The target is an MbtH-like domain-containing protein from an unclassified Streptomyces, and the binder is an antibody Fv. Structures and outcomes here are computed: each verdict rests on a prediction of the interface, with no assay behind it.

Target sequence: MPNENTMVELSARAEYDTDWHVYIDHPDQGPLGYCTGVGPDEPFDAQAADRALERGGWRTTGPWTKTPPPSDDAPYTATVTPA

Starting design: VH: EVQLQESGPSLVKPSQTLSLTCSVTGDSGRKKLWSWIRKFPGNKLEYMGYISPSGTKYYHPSLKSRISITRDTSKNQYYLQLNSVTTEDTATYYCARAGPGYWGQGTSVTVSS VL: DIVLTQSPATLSVTPGDSVSLSCRASQSVFLELHWYQQKSHESPRLLIKYADERVSGIPSRFSGSGSGTDFTLSINSVETEDFGMYFCQQNRLLPITFGGGTKLEIK

Structure prediction before any mutation:
């Protein structure tokens, strides 16, 4: 049973709900927080998402990517760290 | 326009399960983040948990052993179940949509013998 | 949990007075601090999001300021419809938490 969770990479997950919401997830602990204020634009605006994350003290460490099907919730994800 | 209405019992006996429904009408029942929040006597608010558009759930740690938040998207309904209630669970219960939030009118629940 | 401490617990004022309500967080919430109003027999209403952004339709006499741990809601020239409870809320970390509230009442 590996105990290497001290440097577990956090994930940001963007889901659309009238506008884009970004959730911060820990792979073991589940949700840590979330941000709004990205805006209603379609397609997803990654720069606006980065600004919303910075407002909450989060920083993406890689690009936003779209999760491929089969989910009808095909959200965007990025890796993040506390800023 | 979106409308939110909580429903369920106004009186529950200790050790029973509290079950509440949030019915959403108006705009489409698209998957949304829905929260349950309660307000205790004395105006203290407690965030109980949510279900996200993708179905990911969050529960307040103090409630985790006895709370369940579920949904039926075909009925556009969201549910709160709280097991093993005590008098300390007496509160007004709200469903709410996150973001600049729409809150339901609230439903008052008393836990009493 | 992030504790939000609001002060004062009660403000008694005359319409036309200007007031400031304080919210202090036990650790930094950056700008993830929001203000709600709850009048008697009504559901809470969001006034200010992200410390200082007034929600559409909220009168300009309401303003917010602060970041990190210390936040202020200001009401310039209180009107009779403003009396009620005011809560701050953070969502930087789950669980989302609320302050204990400030009651704004007529003197």
């Amino acid at each position: 049973m590996p105990n290497e969770n001290t440097m577990v990479e956090l994930s940001a997950r963007a889901e659309y709900d009238t506008d884009w919401h970004v959730y911060i997830d820990h792979p073991d602990q589940g949700p840590l927080g979330y941000c709004t204020g990205v805006g209603p634009d379609e397609p997803f605006d990654a720069q606006a998402a980065d600004r919303a994350l910075e407002r909450g003290g989060w920083r993406t460490t890689g690009p936003w990517t779209k999760t491929p099907p089969p989910s009808d919730d095909a959200p965007y994800t990025a890796t993040v760290t506390p800023a | 326009e979106v409308q939110l209405q909580e429903s369920g019992p106004s009186l529950v006996k200790p050790s029973q399960t509290l079950s509440l429904t949030c019915s959403v009408t108006g705009d489409s029942g698209r998957k949304k983040l829905w929260s349950w929040i309660r307000k205790f006597p004395g105006n203290k608010l407690e965030y109980m948990g949510y279900i996200s558009p993708s179905g990911t759930k969050y529960y307040h740690p103090s409630l985790k052993s006895r709370i369940s938040i579920t949904r039926d998207t075909s009925k556009n309904q969201y549910y709160l179940q709280l097991n093993s209630v005590t008098t300390e669970d007496t509160a007004t219960y709200y469903c709410a949509r996150a973001g600049p939030g729409y809150w339901g009118q609230g439903t008052s629940v008393t836990v009493s013998s | 949990d992030i504790v939000l401490t609001q002060s004062p617990a009660t403000l008694s004022v005359t319409p036309g007075d200007s007031v400031s309500l304080s919210c202090r967080a036990s650790q930094s919430v950056f700008l993830e601090l929001h203000w709600y109003q709850q009048k008697s027999h009504e559901s809470p209403r969001l006034l200010i999001k992200y410390a200082d952004e007034r929600v559409s339709g909220i009168p300009s006499r309401f303003s917010g300021s602060g970041s990190g741990t210390d936040f202020t809601l200001s009401i310039n020239s209180v009107e009779t419809e403003d009396f009620g409870m005011y809560f701050c809320q953070q969502n930087r970390l789950l669980p989302i938490t609320f302050g204990g509230g400030t009651k704004l009442e007529i003197k």

Residues are numbered sequentially along each chain, not by an antibody convention. The target's site has an acidic side, with E15, D17 and D73, an aromatic middle formed by Y23 and Y34, and a stretch from R55 to W58 where G56 and G57 leave backbone exposed. The heavy chain covers the acidic side, the light chain covers the glycine stretch, and the two meet over the tyrosines. Each variant is made from, and compared with, the incumbent, meaning the best design so far.

## Variant 1: light-chain F30→D and L94→F

Light-chain F30 lies against target G56 and G57. Light-chain L94 packs on target P31, L32 and G33, and shares a backbone hydrogen bond with L32. With both mutated, predicted affinity decreases sharply, and no reliable pose emerges. Aspartate puts a charge where a nonpolar ring lay, and phenylalanine may be too bulky for the leucine's place, but the two effects cannot be separated.

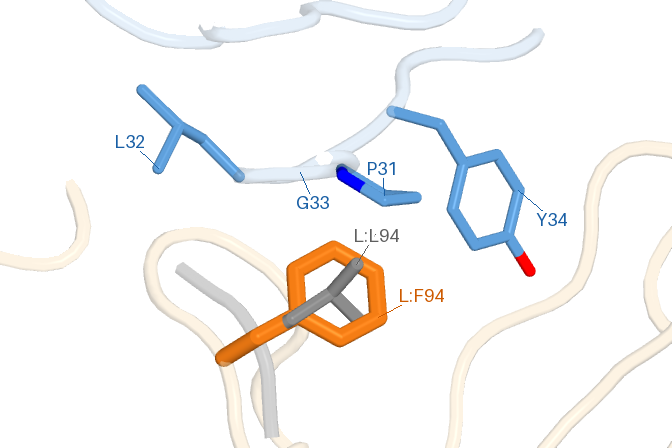
Light-chain L94→F, laid onto the earlier design's pose beside target P31, L32, G33 and Y34, with the old side chain gray, the new one orange and target residues blue. Each close-up shows one of several predicted models, with close polar atoms joined by dashes; the text follows the consensus of the predictions, so the two can differ.

## Variant 2: heavy-chain R30→K and G99→A

Both positions are marginal contacts: heavy-chain R30 grazes target Y16, and heavy-chain G99 brushes target H21, Y34 and T36. Predicted affinity is essentially unchanged. A99 makes a backbone hydrogen bond to target Y34, K30 finds no steady partner, and heavy-chain K31 loses its salt bridge with target D73. Gain and loss may cancel, and neither mutation is kept.

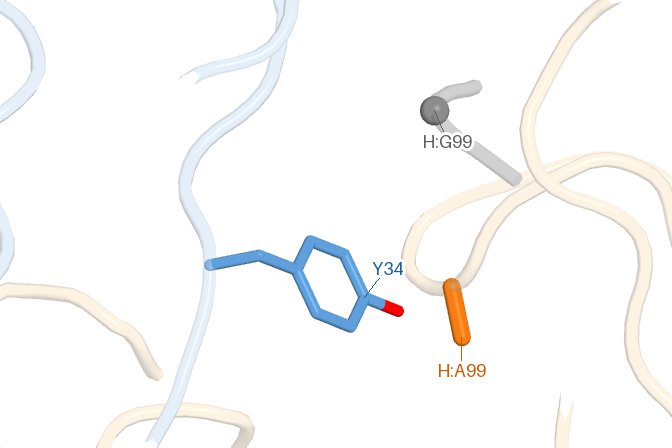
Heavy-chain G99→A beside target Y34, with the old binder laid onto the new pose.

## Variant 3: heavy-chain P53→A and light-chain R92→K

Heavy-chain P53 rests on target E15. Light-chain R92 hydrogen-bonds to the backbone of target G56 and packs against G56 and W58. The pair brings a large decrease in predicted affinity and leaves the binder's placement uncertain. Lysine keeps arginine's charge but lacks its flat, multi-donor guanidinium group, while alanine gives up proline's restraint on the loop. Either change could be responsible.

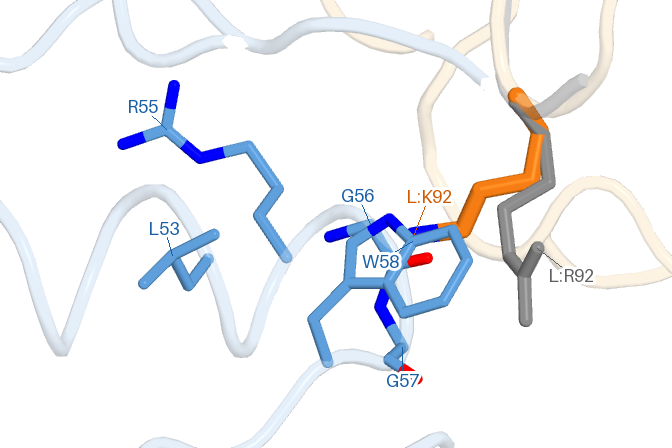
Light-chain R92→K, laid onto the earlier design's pose near target R55, G56, G57 and W58.

## Variant 4: light-chain I96→V

Light-chain I96, in CDR-L3, packs on target Y34, and the mutation shortens it by one carbon. Predicted affinity increases, making this variant the incumbent. V96 still touches Y34, and heavy-chain Y50 and light-chain L94 now join it, while heavy-chain P53 reaches target Y23. Heavy-chain A98 leaves Y34, and light-chain Y50 loses some contact with target T36 and G37. The smaller side chain probably lets the tyrosine settle more comfortably between the two chains.

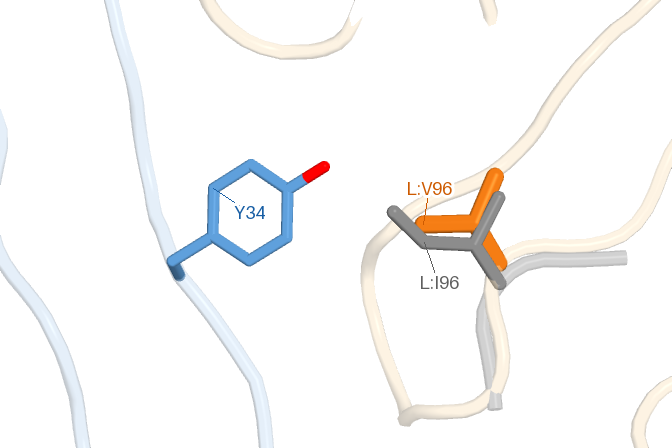
Light-chain I96→V beside target Y34.

## Variant 5: light-chain F30→L

This mutation, made alone, replaces the ring that covers target G56 and G57 with a branched aliphatic group. Predicted affinity decreases steeply, and the complex has no dependable pose. Since leucine is also hydrophobic, shape is the likely issue. Glycines have no side chain to interlock with, and their exposed peptide planes suit a broad, flat ring.

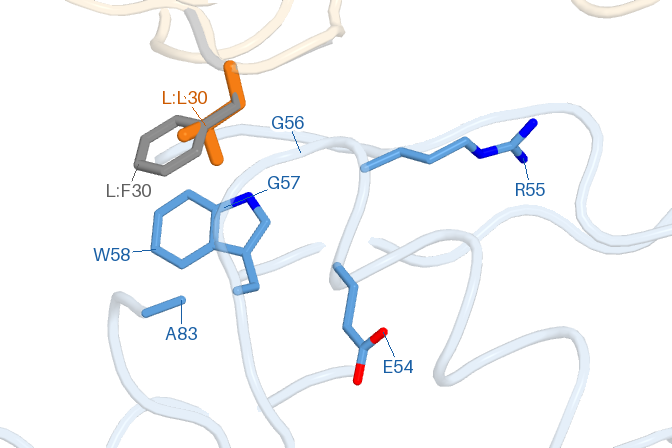
Light-chain F30→L, laid onto the earlier design's pose by target R55, G56, G57 and W58.

## Variant 6: heavy-chain S52→T and light-chain E32→M

Heavy-chain S52 hydrogen-bonds to target E15 and touches target Y23, while light-chain E32 sits on target G56. Here predicted affinity decreases. The pose shifts: M32 spreads over target G33, R55 and G56, and T52 lands on target Y34, without the bond to E15. Heavy-chain L33 also loses its backbone bond to target D17. The methionine may draw the binder out of register, though it is not tested alone.

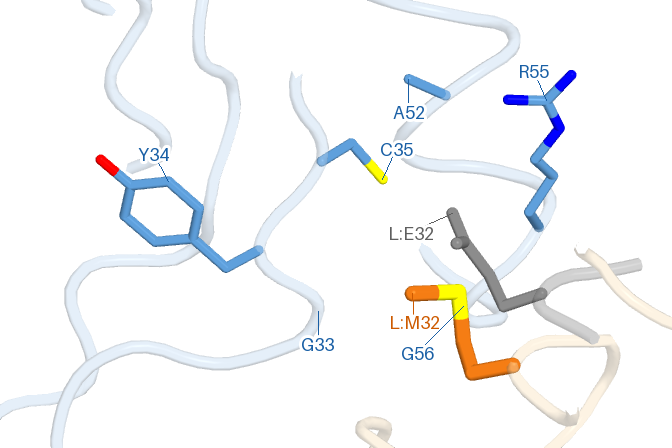
Light-chain E32→M among target G33, Y34, R55 and G56.

## Variant 7: heavy-chain T56→N and light-chain F30→I

Heavy-chain T56 packs on target R13, and light-chain F30 spans the target's two glycines. The result is a decrease in predicted affinity. N56 still meets R13, but I30 covers only G56, and heavy-chain Y50 loses contact with target Y34. The reduced coverage fits a preference for a flat ring at light-chain position 30, although the asparagine may contribute.

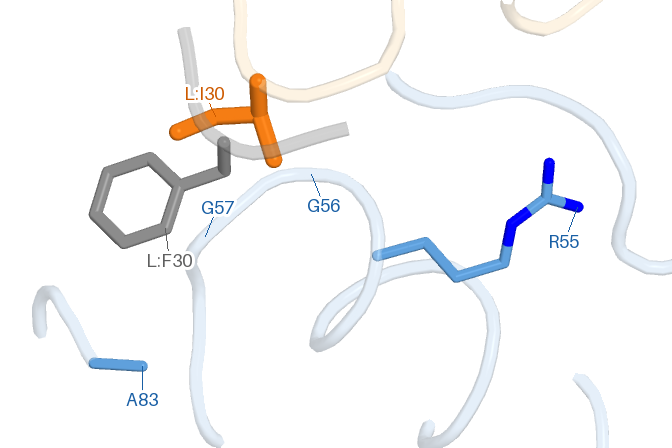
Light-chain F30→I near target R55, G56 and G57.

## Variant 8: heavy-chain K32→L

Heavy-chain K32 packs against target D17 without forming a salt bridge. Swapping it for leucine leaves predicted affinity about where it was, so the incumbent stays. L32 makes the same contact, and heavy-chain P53 slips off target Y23. The lysine's charge apparently adds little, even next to an aspartate.

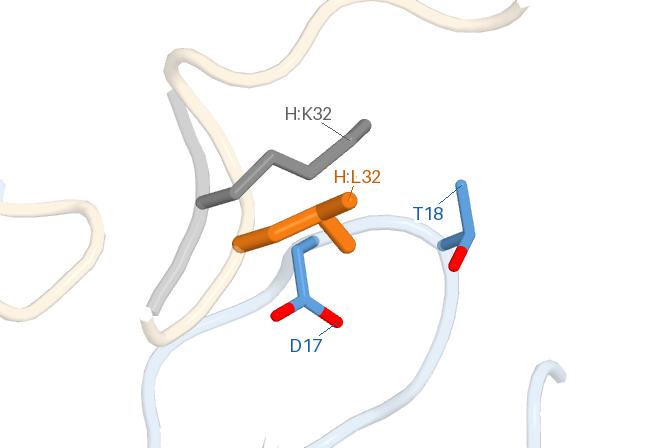
Heavy-chain K32→L beside target D17 and T18.

## Variant 9: heavy-chain L33→A and S52→T

Heavy-chain L33 bonds through its backbone to target D17 and packs on target Y23 and Y34. Heavy-chain S52 contacts target E15 and Y23. Together the mutations increase predicted affinity, and both are carried forward.

A33 gives up the tyrosine packing but keeps the backbone bond, and T52 preserves both of the serine's contacts. Heavy-chain R30 and R97 gain salt bridges with target E42 and D17, respectively. A smaller residue at position 33 may let the heavy chain sit better against the acidic side, but neither mutation can take sole credit. Threonine at 52 is evidently acceptable in this setting, despite its presence in variant 6.

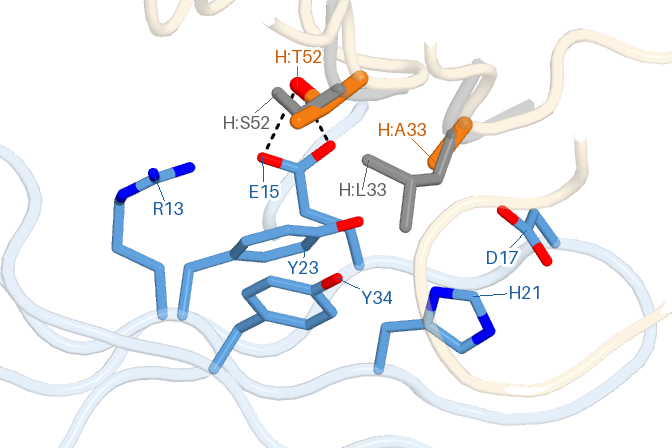
Heavy-chain L33→A and S52→T with target E15, D17, Y23 and Y34.

## Variant 10: heavy-chain T52→L and light-chain F30→H

Heavy-chain T52 hydrogen-bonds to target E15 and packs on target Y23, and light-chain F30 covers target G56 and G57. Predicted affinity decreases by a wide margin. L52 touches both former partners but has no hydroxyl to offer E15, and heavy-chain R30 loses its salt bridge with target E42. H30 still lies on both glycines, though with a smaller, more polar ring. The missing hydrogen bond and the altered ring are both plausible costs.

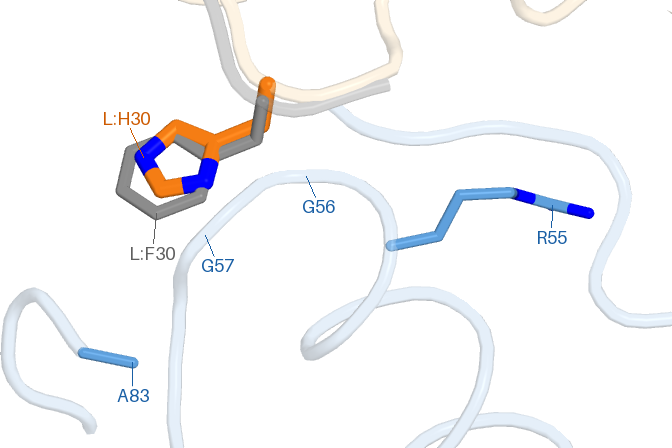
Light-chain F30→H near target R55, G56 and G57.

## Variant 11: heavy-chain R30→K and light-chain R92→M

In the incumbent, heavy-chain R30 packs on target Y16 and pairs with target E42. Light-chain R92 bonds to the backbone of target G56 and G57 and lies against W58. A large decrease in predicted affinity follows, with no trustworthy pose. Methionine can pack but cannot replace those hydrogen bonds, which makes it a likely cause. R30→K appeared harmless in variant 2, but that was before the E42 salt bridge formed.

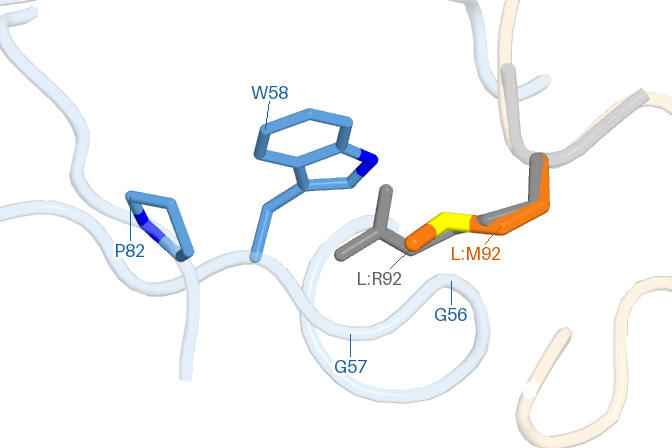
Light-chain R92→M, laid onto the earlier design's pose beside target G56, G57, W58 and P82.

## Variant 12: heavy-chain T56→I and G101→E

Heavy-chain T56 leans on target R13, whereas heavy-chain G101 has no steady contact with the target. With these mutations predicted affinity increases, and the variant becomes the incumbent. I56 still packs on R13, E101 makes no lasting contact, and light-chain Y50 loses a hydrogen bond to target T36. The contacts do not explain the gain. Isoleucine may suit the aliphatic part of the arginine, or glutamate may alter CDR-H3 indirectly.

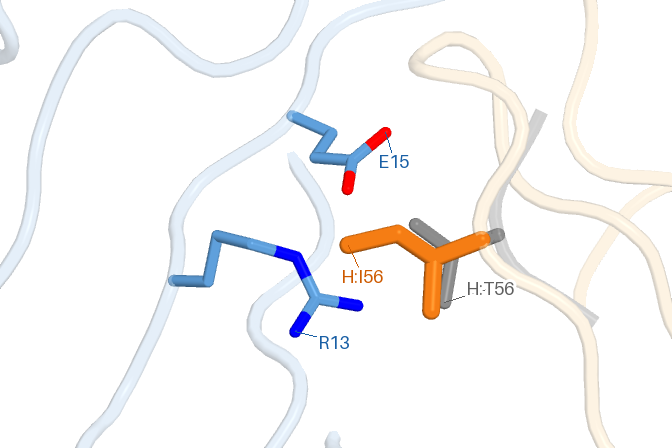
Heavy-chain T56→I beside target R13 and E15.

## Variant 13: heavy-chain A98→N and G99→H

In CDR-H3, heavy-chain A98 only skims target H21, and G99 makes a backbone hydrogen bond to target Y34. Predicted affinity holds roughly steady, and the mutations are not retained. Yet N98 bonds to H21, and H99 keeps the backbone bond, adds a hydrogen bond to target Y23 and packs on Y23, Y34 and T36. The cost of stripping water from these polar groups may offset what the new contacts provide.

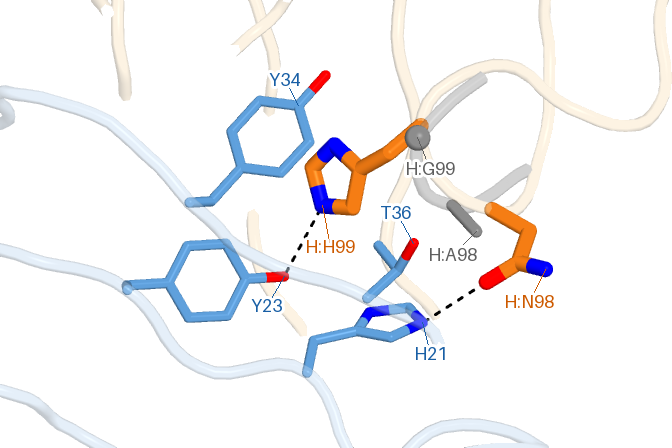
Heavy-chain G99→H and A98→N among target H21, Y23, Y34 and T36.

## Variant 14: heavy-chain K32→Q and light-chain N91→R

Heavy-chain K32 touches target D17. Light-chain N91 packs on target Y34 and hydrogen-bonds to its backbone. For this pair, predicted affinity decreases. Q32 keeps its contact, while R91 retains the packing but not the bond, and neighboring light-chain R92 loses its bond to target G57. Since heavy-chain position 32 tolerates leucine, suspicion falls on the arginine, which may be too long to stand in for asparagine.

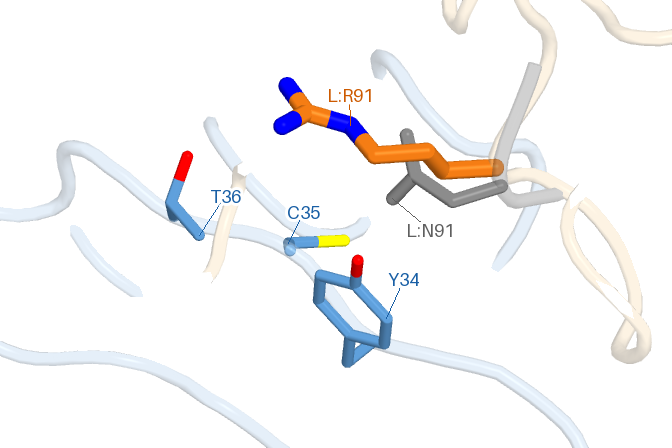
Light-chain N91→R near target Y34, C35 and T36.

## Variant 15: heavy-chain A33→I and Y58→R

Heavy-chain A33 supplies a backbone bond to target D17, and heavy-chain Y58 packs on target P31. Predicted affinity decreases markedly, and the binder cannot be placed with confidence. Isoleucine branches close to the backbone, unlike the leucine and alanine tolerated here, and may crowd that bond. Arginine removes a favorable pairing of an aromatic ring with proline. Either could account for the loss.

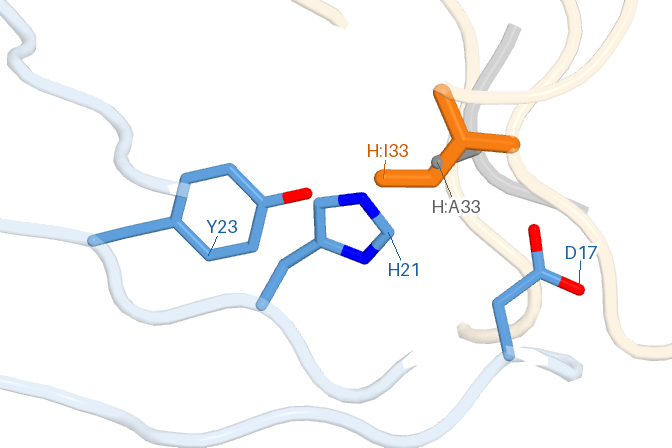
Heavy-chain A33→I near target D17, H21 and Y23.

## Variant 16: heavy-chain S54→N and light-chain F30→Q

Heavy-chain S54 bonds to target E15 through both backbone and side chain, and touches target D73. Light-chain F30 lies over target G56 and G57. The decrease in predicted affinity is large, and no convincing pose results. Asparagine may be too long to reproduce serine's double grip, but losing the phenylalanine could suffice, as it does in variant 5.

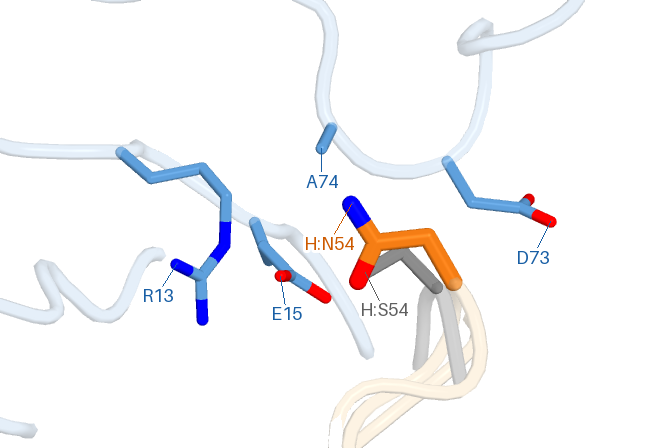
Heavy-chain S54→N, laid onto the earlier design's pose with target R13, E15, D73 and A74.

## The resulting design

The best design overall is variant 12, which carries heavy-chain L33→A, S52→T, T56→I and G101→E, together with light-chain I96→V. Its predicted affinity is far higher than that of the starting design, and its interface is modelled with confidence.

Final design: VH: EVQLQESGPSLVKPSQTLSLTCSVTGDSGRKKAWSWIRKFPGNKLEYMGYITPSGIKYYHPSLKSRISITRDTSKNQYYLQLNSVTTEDTATYYCARAGPEYWGQGTSVTVSS VL: DIVLTQSPATLSVTPGDSVSLSCRASQSVFLELHWYQQKSHESPRLLIKYADERVSGIPSRFSGSGSGTDFTLSINSVETEDFGMYFCQQNRLLPVTFGGGTKLEIK

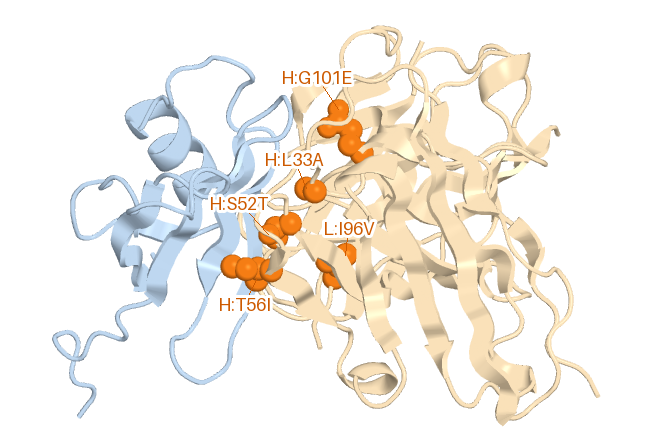
The whole final complex, with the target pale blue, the binder pale orange and side chains that differ from the start as orange spheres.

## What this target wants

At the target's glycine stretch, the predictions favor phenylalanine at light-chain 30 and arginine at light-chain 92, one covering the backbone and the other hydrogen-bonding to it. Every variant that replaces either has lower predicted affinity, although only F30→L is tested alone.

Around target Y34, they favor a compact valine at light-chain 96, flanked by light-chain N91 and L94 and heavy-chain Y50. Nearby, heavy-chain Y58 provides a ring for target P31.

On the acidic side, they favor small hydroxyl residues at heavy-chain 52 and 54 for target E15, and alanine at heavy-chain 33, whose backbone meets target D17. Heavy-chain R30, K31 and R97 pair with target E42, D73 and D17. Heavy-chain I56, against target R13, is favored in combination with E101.

Heavy-chain positions 32, 98 and 99 appear tolerant, but offer no predicted gain in the forms tried. The changes to avoid are those that remove the flat ring over the glycines, sacrifice hydrogen bonds to E15 or the target's backbone, or add bulk where a short side chain already fits.